Scientist: The target is a TetR family transcriptional regulator C-terminal domain-containing protein from Streptomyces.

Target sequence: DEVLREDLAKATLVWVQEVAALLGQVRPTAPASSLAAAAERLTALLEGLSMRWLSGGIGIRHARELMRGAIDAELAGLRQG

Starting minibinder: MNEFLERFEEKIPEIAEARGKVLYKAFESLGIPLEGDEEELKEFIYEFLRLLKDKVAEVLEEQEEEEEE

Structure prediction before any mutation:
Amino acid sequence: DEVLREDLAKATLVWVQEVAALLGQVRPTAPASSLAAAAERLTALLEGLSMRWLSGGIGIRHARELMRGAIDAELAGLRQG
Amino acid sequence: MNEFLERFEEKIPEIAEARGKVLYKAFESLGIPLEGDEEELKEFIYEFLRLLKDKVAEVLEEQEEEEEE
């Protein structure tokens, strides 16, 4: 259980770092805090959509549509900022 | 596709696997009935990461074309 917790913490750290780094490719001059915030927003949305989908609140196709829209919005913001 | 995007794409299965495991366990701990399994969640996360990477690649290709012209 301790080993599992450490592995999960490492995976979570990798996730946030990788998403933020990927977003940073679009605007390399963006502040690191702005990239992290965008990564956190997408992460929170992914978690929420997953829960709503798995609990039967929305269908998987709708969840995908909402995720696509959120990604588009984050990228549009990075290109403008 | 640049080297960062290639490396990211290679990592997607590992990241999705690790994240899906954590997230599914968290959902199970809430005690609500789930209408999918861990593998389906991992696939959803995989699709998210791939979609994000693909859209970033599209933006970079657009930027490179503008700069070269």

Colleague: The structures and binding outcomes we discuss are all computational estimates, and none has been measured.

Scientist: The first mutant is K53V. In the binder's second helix, K53 only grazes the target's L22. Would the replacement disrupt binding?

Colleague: No, predicted binding looks undisturbed. Valine settles against L22, a reasonable pairing of nonpolar side chains, but the added contact is apparently too minor to matter. The starting design remains the baseline.

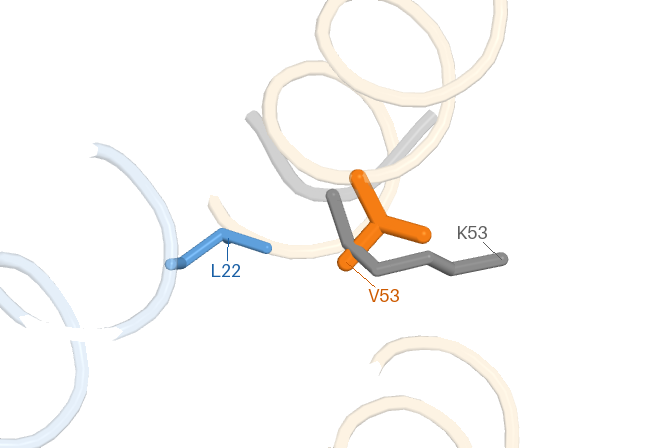
Binder replacement K53V beside target L22, with the old side chain gray, the new one orange and target residues blue. Only one of the repeated predictions is pictured each time, with dashes for its possible hydrogen bonds; the description keeps to bonds found in a majority of the models.

Scientist: Further along that helix, the binder's V56 rests against target L22 and V26. Which direction does affinity move with V56Q?

Colleague: Sharply downward, in the prediction. Glutamine keeps V26 but loses L22, and the binder's V59 and L60 lose their contacts with target R79 and Q25. A longer, polar side chain probably fits badly in this hydrophobic spot and unsettles the neighboring stretch of helix. We keep valine.

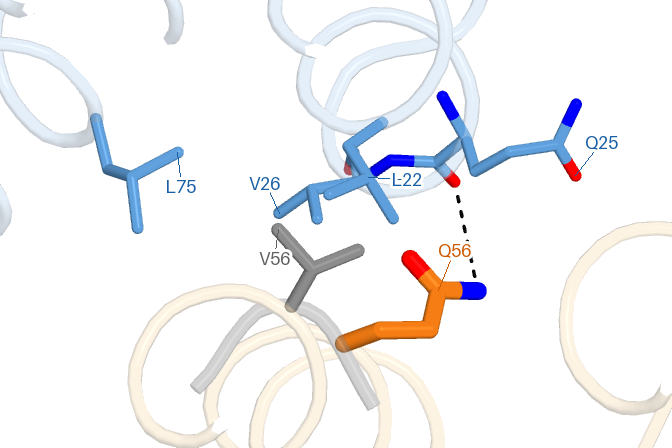
Binder replacement V56Q with target L22, Q25, V26 and L75.

Scientist: In the binder's loop, E35 forms a backbone-to-backbone hydrogen bond with target L54 and lies against G56. Is the E35S mutant a poorer binder than the baseline?

Colleague: No, it is predicted to be equivalent, so the baseline stands. Serine preserves the backbone bond and adds hydrogen bonds to the backbone of target W53 and L54, while the G56 contact goes. The link between the main chains needs no particular side chain, which may explain the tolerance.

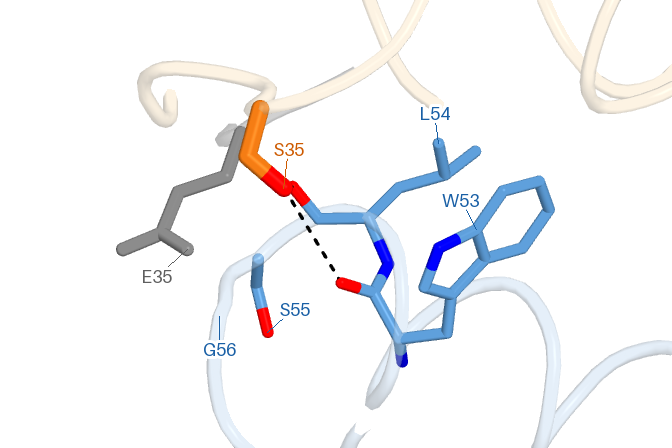
Binder replacement E35S with target W53, L54, S55 and G56.

Scientist: Next is F4D/F44Y/L60F. In the binder's first helix, F4 covers target A21, L22 and Q25. In the second, F44 sits among target L46, S50, W53, I60, A63 and R64, and L60 touches Q25. Does this combination disrupt association?

Colleague: No, modelled association is unaffected. D4 gives up A21 and L22 but hydrogen-bonds to Q25. Y44 retains the ring's neighbors and adds a hydrogen bond to the backbone of A63, while F60 finds no lasting partner. Gains and losses may cancel, but we can't separate the effects of these replacements. None is carried forward.

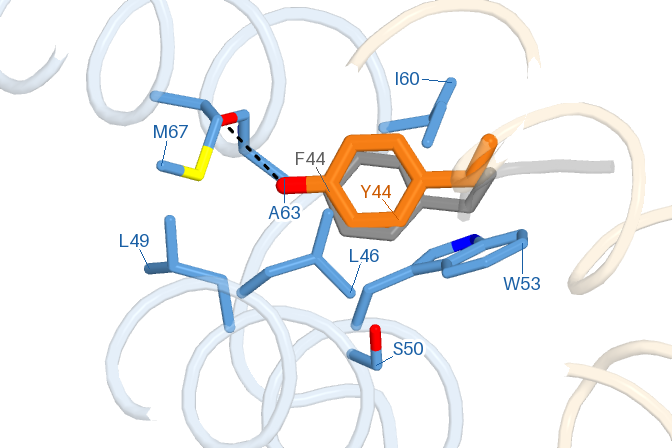
Binder replacement F44Y with target L46, L49, S50, W53, I60, A63 and M67.

Scientist: Near the end of the binder's second helix, Q63 hydrogen-bonds to the backbone of target V26. How does Q63Y look for binding?

Colleague: Unremarkable, with predicted binding unchanged. Tyrosine bonds to the same backbone, and its ring picks up no further packing. It seems to do the job glutamine already does, and glutamine stays.

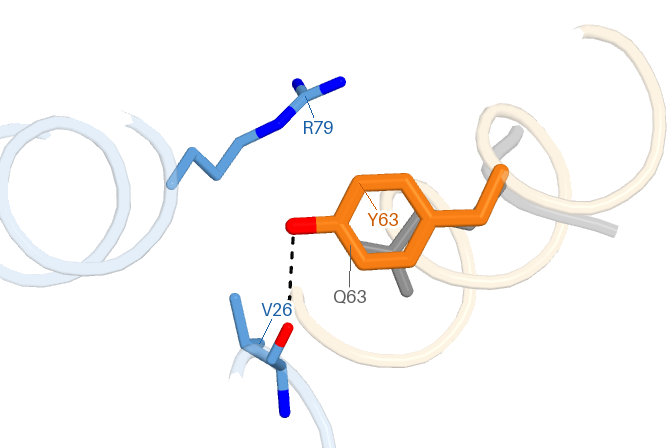
Binder replacement Q63Y with target V26 and R79.

Scientist: Back to the binder's V56, which nestles against target L22 and V26. Would V56L disrupt binding?

Colleague: Yes, binding is predicted to suffer, though less than with glutamine. Leucine holds both partners and even reaches target L75. Elsewhere, the binder's F44 gains target L49 but loses R64, F48 loses L42, and K11 loses its salt bridge to E18. Both replacements are longer than valine, so I infer that extra length here shifts the binder's seating, even when the side chain is hydrophobic. Valine stays.

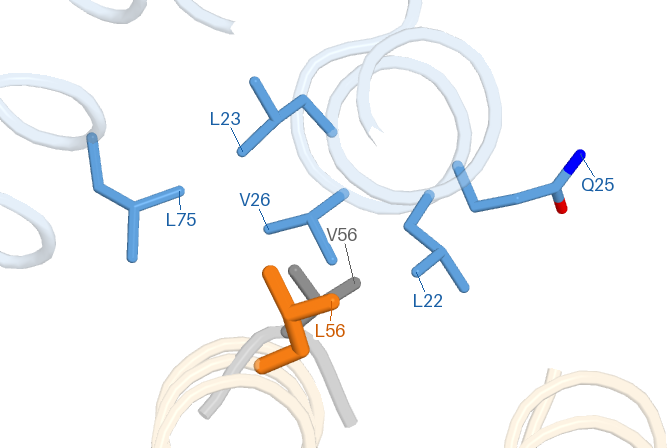
Binder replacement V56L with target L22, L23, Q25, V26 and L75.

Scientist: In the middle of the binder's second helix, F48 contacts target W15, L42, L46, M67 and I71. Which way does affinity go with F48N?

Colleague: Nowhere; the computed affinity stays put. That is surprising, because the small, polar asparagine retains only L46 and M67, and the binder's I45 also loses target W15. The binder's L52 now reaches L42 and its I32 meets S55, which may compensate, but the contacts don't really explain the tolerance. The baseline keeps phenylalanine.

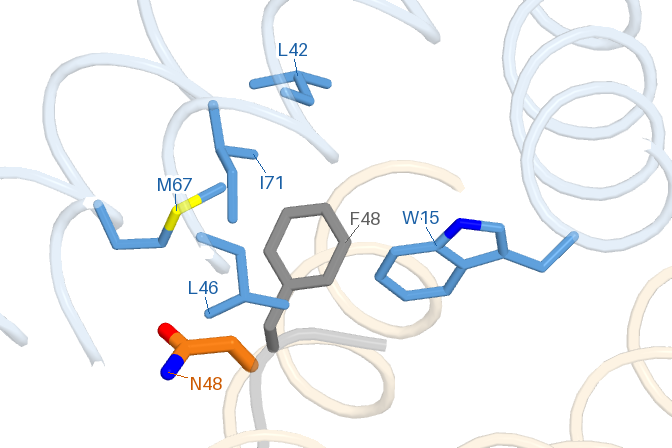
Binder replacement F48N with target W15, L42, L46, M67 and I71.

Scientist: In the binder's first helix, R19 hydrogen-bonds to target T12, leans on W15 and forms a salt bridge with E47. Does R19S make a poorer binder?

Colleague: No, the prediction is for an equivalent one. Serine keeps only the W15 contact, and the binder's V22 picks up target D7. Perhaps arginine's polar bonds barely repay the cost of shedding water and immobilizing a long side chain. With nothing gained, R19 stays.

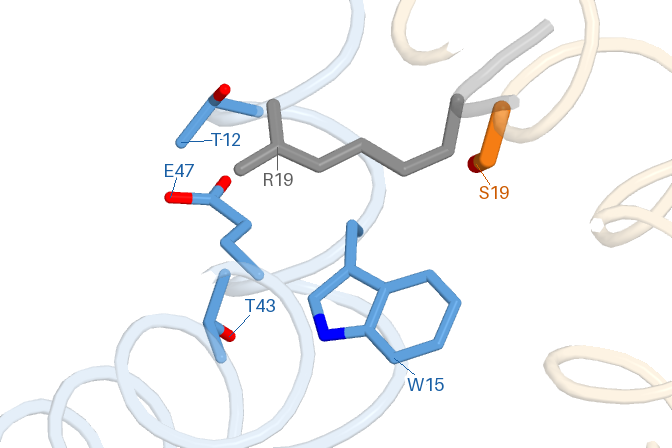
Binder replacement R19S with target T12, W15, T43 and E47.

Scientist: Now I15L/G36Y/V59I. The binder's I15, in the first helix, touches target W15 and E18. G36, in the loop, just brushes target L54, and V59, in the second helix, meets V26 and R79. Does this set disrupt association?

Colleague: No, association is predicted to improve, and this mutant becomes the baseline. L15 keeps E18 but leaves W15. Y36 lies against W53 and L54, while the binder's E40 gives up W53. I59 adds L75 to valine's partners, and the binder's L52 reaches L75 too. Covering more nonpolar surface at the loop and along the second helix is a plausible reason, though no replacement can be credited alone.

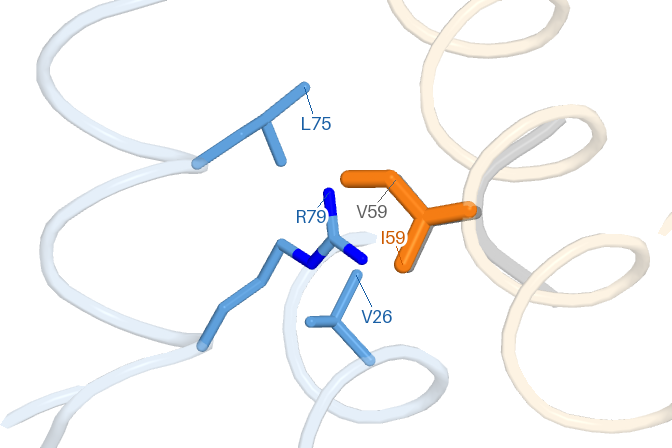
Binder replacement V59I with target V26, L75 and R79.

Scientist: The binder's F8, in the first helix, lies against target E18 and L22. How does F8W look on this new baseline?

Colleague: Neutral, with no change in expected binding. Tryptophan keeps both partners and hydrogen-bonds to the backbone of E18. The binder's L51 gains target M67, while L52 loses L75. Either aromatic ring seems adequate here, so F8 remains.

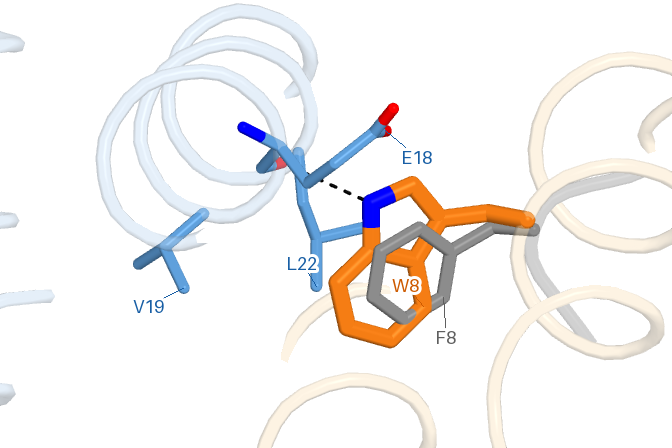
Binder replacement F8W with target E18, V19 and L22.

Scientist: At the binder's N-terminus, M1 has no persistent contact with the target. Would M1S disrupt binding?

Colleague: No, it enhances predicted binding and joins the baseline. Serine only skims target Q25, too little to account for the gain. A small polar residue may suit an exposed position just ahead of a helix better than methionine does, but that is conjecture.

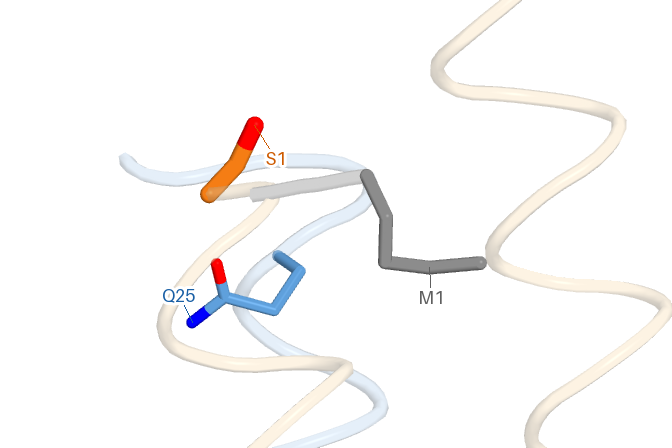
Binder replacement M1S near target Q25, with the old binder laid onto the new pose.

Scientist: In the first helix, the binder's K11 forms a salt bridge with target E18. Which direction does affinity move with K11R?

Colleague: Upward, according to the model, so arginine is carried forward. The salt bridge persists, and the binder's F8 loses its contact with E18. Arginine's flat, charged tip may engage the carboxylate with better geometry than lysine's amine, although no new partner appears to explain the improvement.

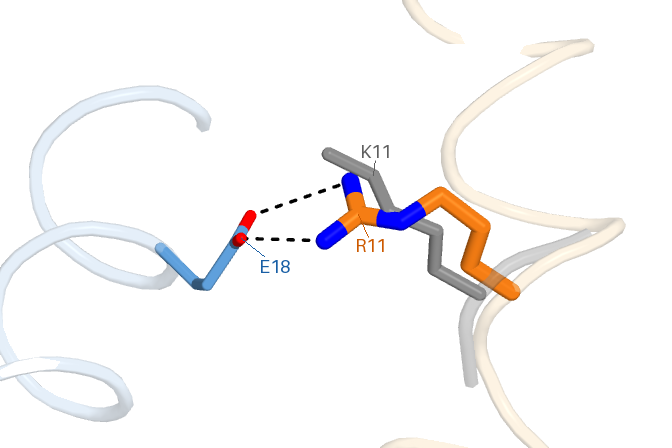
Binder replacement K11R with target E18.

Scientist: The binder's I32, in the loop, makes only glancing contact with target M51 and S55. Is the I32V mutant poorer than the baseline?

Colleague: No, the two are predicted to bind about equally. Valine is shorter, yet sits more firmly against M51, and it leaves S55. Either branched hydrophobic side chain seems to serve here, and I32 is retained.

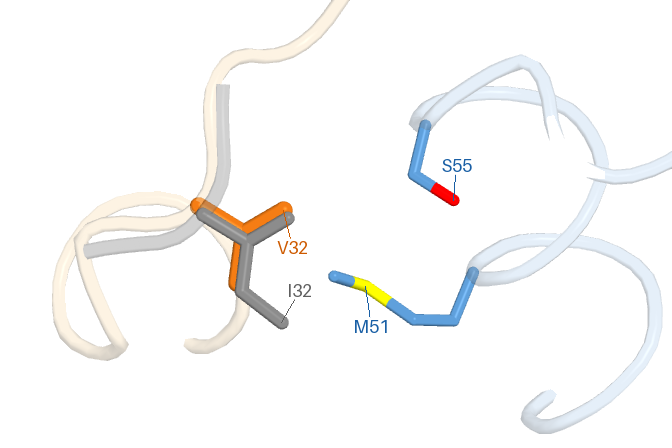
Binder replacement I32V with target M51 and S55.

Scientist: Late in the binder's first helix, S29 is only just in reach of target L4. Does S29A disrupt association?

Colleague: No, computed association holds steady. Alanine is equally marginal against L4, and a backbone hydrogen bond appears between the binder's S1 and target Q25. Alanine generally favors helices, but this position probably lies too far out for the swap to register. The baseline is unchanged.

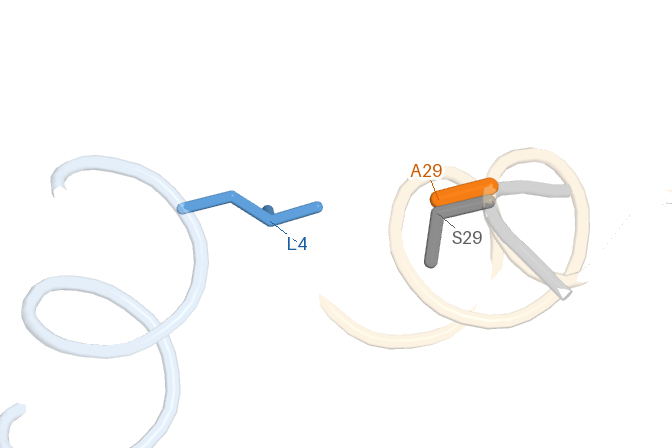
Binder replacement S29A with target L4.

Scientist: The binder's L60, in the second helix, rests on target Q25. How does L60V look for binding?

Colleague: Much the same, in the prediction. Valine still rests on Q25. Together with the unchanged result for the earlier mutant containing L60F, this suggests a fairly undemanding position, as one might expect opposite a polar side chain. We stay with leucine.

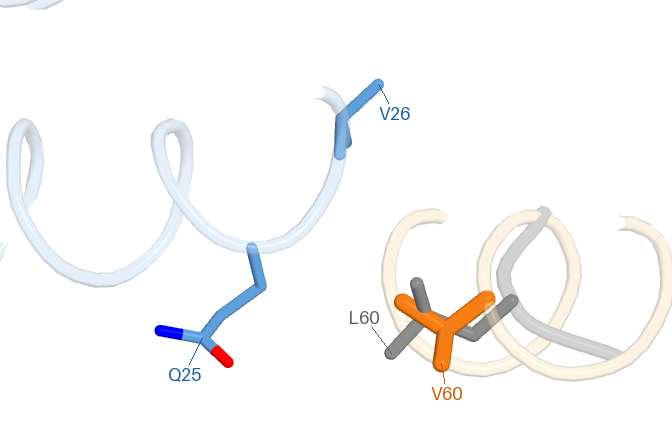
Binder replacement L60V with target Q25 and V26.

Scientist: Returning to the binder's F48, surrounded by target W15, L42, L46, M67 and I71, would F48Y disrupt binding?

Colleague: Yes, predicted binding weakens, so phenylalanine stays. Tyrosine loses L42 while keeping the other partners. Along the same helix, the binder's F44, L52 and K53 lose target L49, L75 and L22, respectively. Since asparagine was tolerated on an earlier baseline, polarity alone is an unlikely cause. More probably, the hydroxyl makes the ring too long for the pocket and nudges the helix out of place.

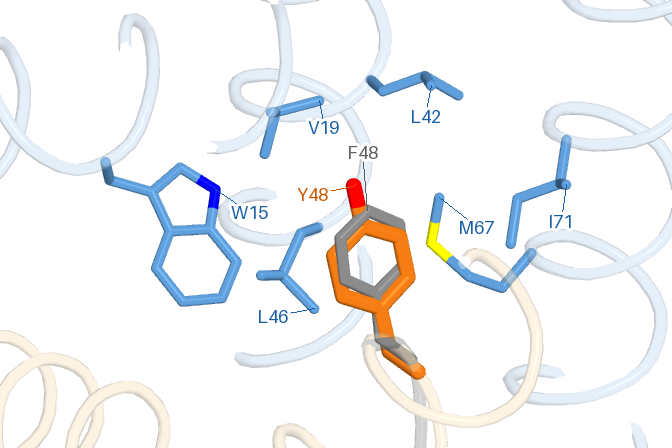
Binder replacement F48Y with target W15, V19, L42, L46, M67 and I71.

Scientist: Which design comes out best overall?

Colleague: The one carrying M1S/K11R/I15L/G36Y/V59I. It is predicted to bind far better than the starting design, with a confidently modelled interface.

Final sequence: SNEFLERFEERIPELAEARGKVLYKAFESLGIPLEYDEEELKEFIYEFLRLLKDKVAEILEEQEEEEEE

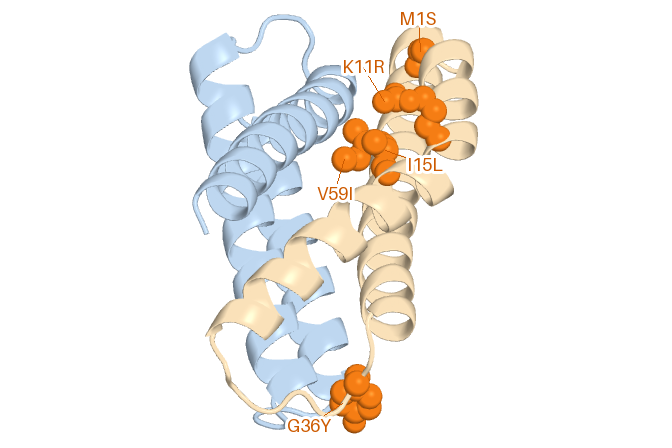
The whole final complex, with the target pale blue, the binder pale orange and side chains that differ from the start shown as orange spheres.

Scientist: So what does this target want from a binder?

Colleague: The predictions favor a largely hydrophobic face on the second helix, sized to fit. The binder's F44, F48, L52, V56 and I59 cover a surface running from target W53 and L46 through I71 to L22, V26 and L75. Position 56 does best with compact valine, and position 48 with nothing longer than phenylalanine. At the loop, the best design has a backbone hydrogen bond from position 35 to target L54 and an aromatic ring at 36 against W53 and L54, though Y36, L15 and I59 are supported only as a group.

Around that core, the predictions favor arginine at binder position 11, facing target E18, and serine over methionine at position 1. The binder's E47, K55 and E62 pair with target R64, D72 and R79, but their importance is untested. Positions 8, 19, 29, 32, 35, 53, 60 and 63 accept the alternatives tried without benefit, so an extra contact or hydrogen bond is no guarantee of improvement. The replacements to avoid, on these predictions, are tyrosine at 48 and longer side chains at 56, especially polar glutamine.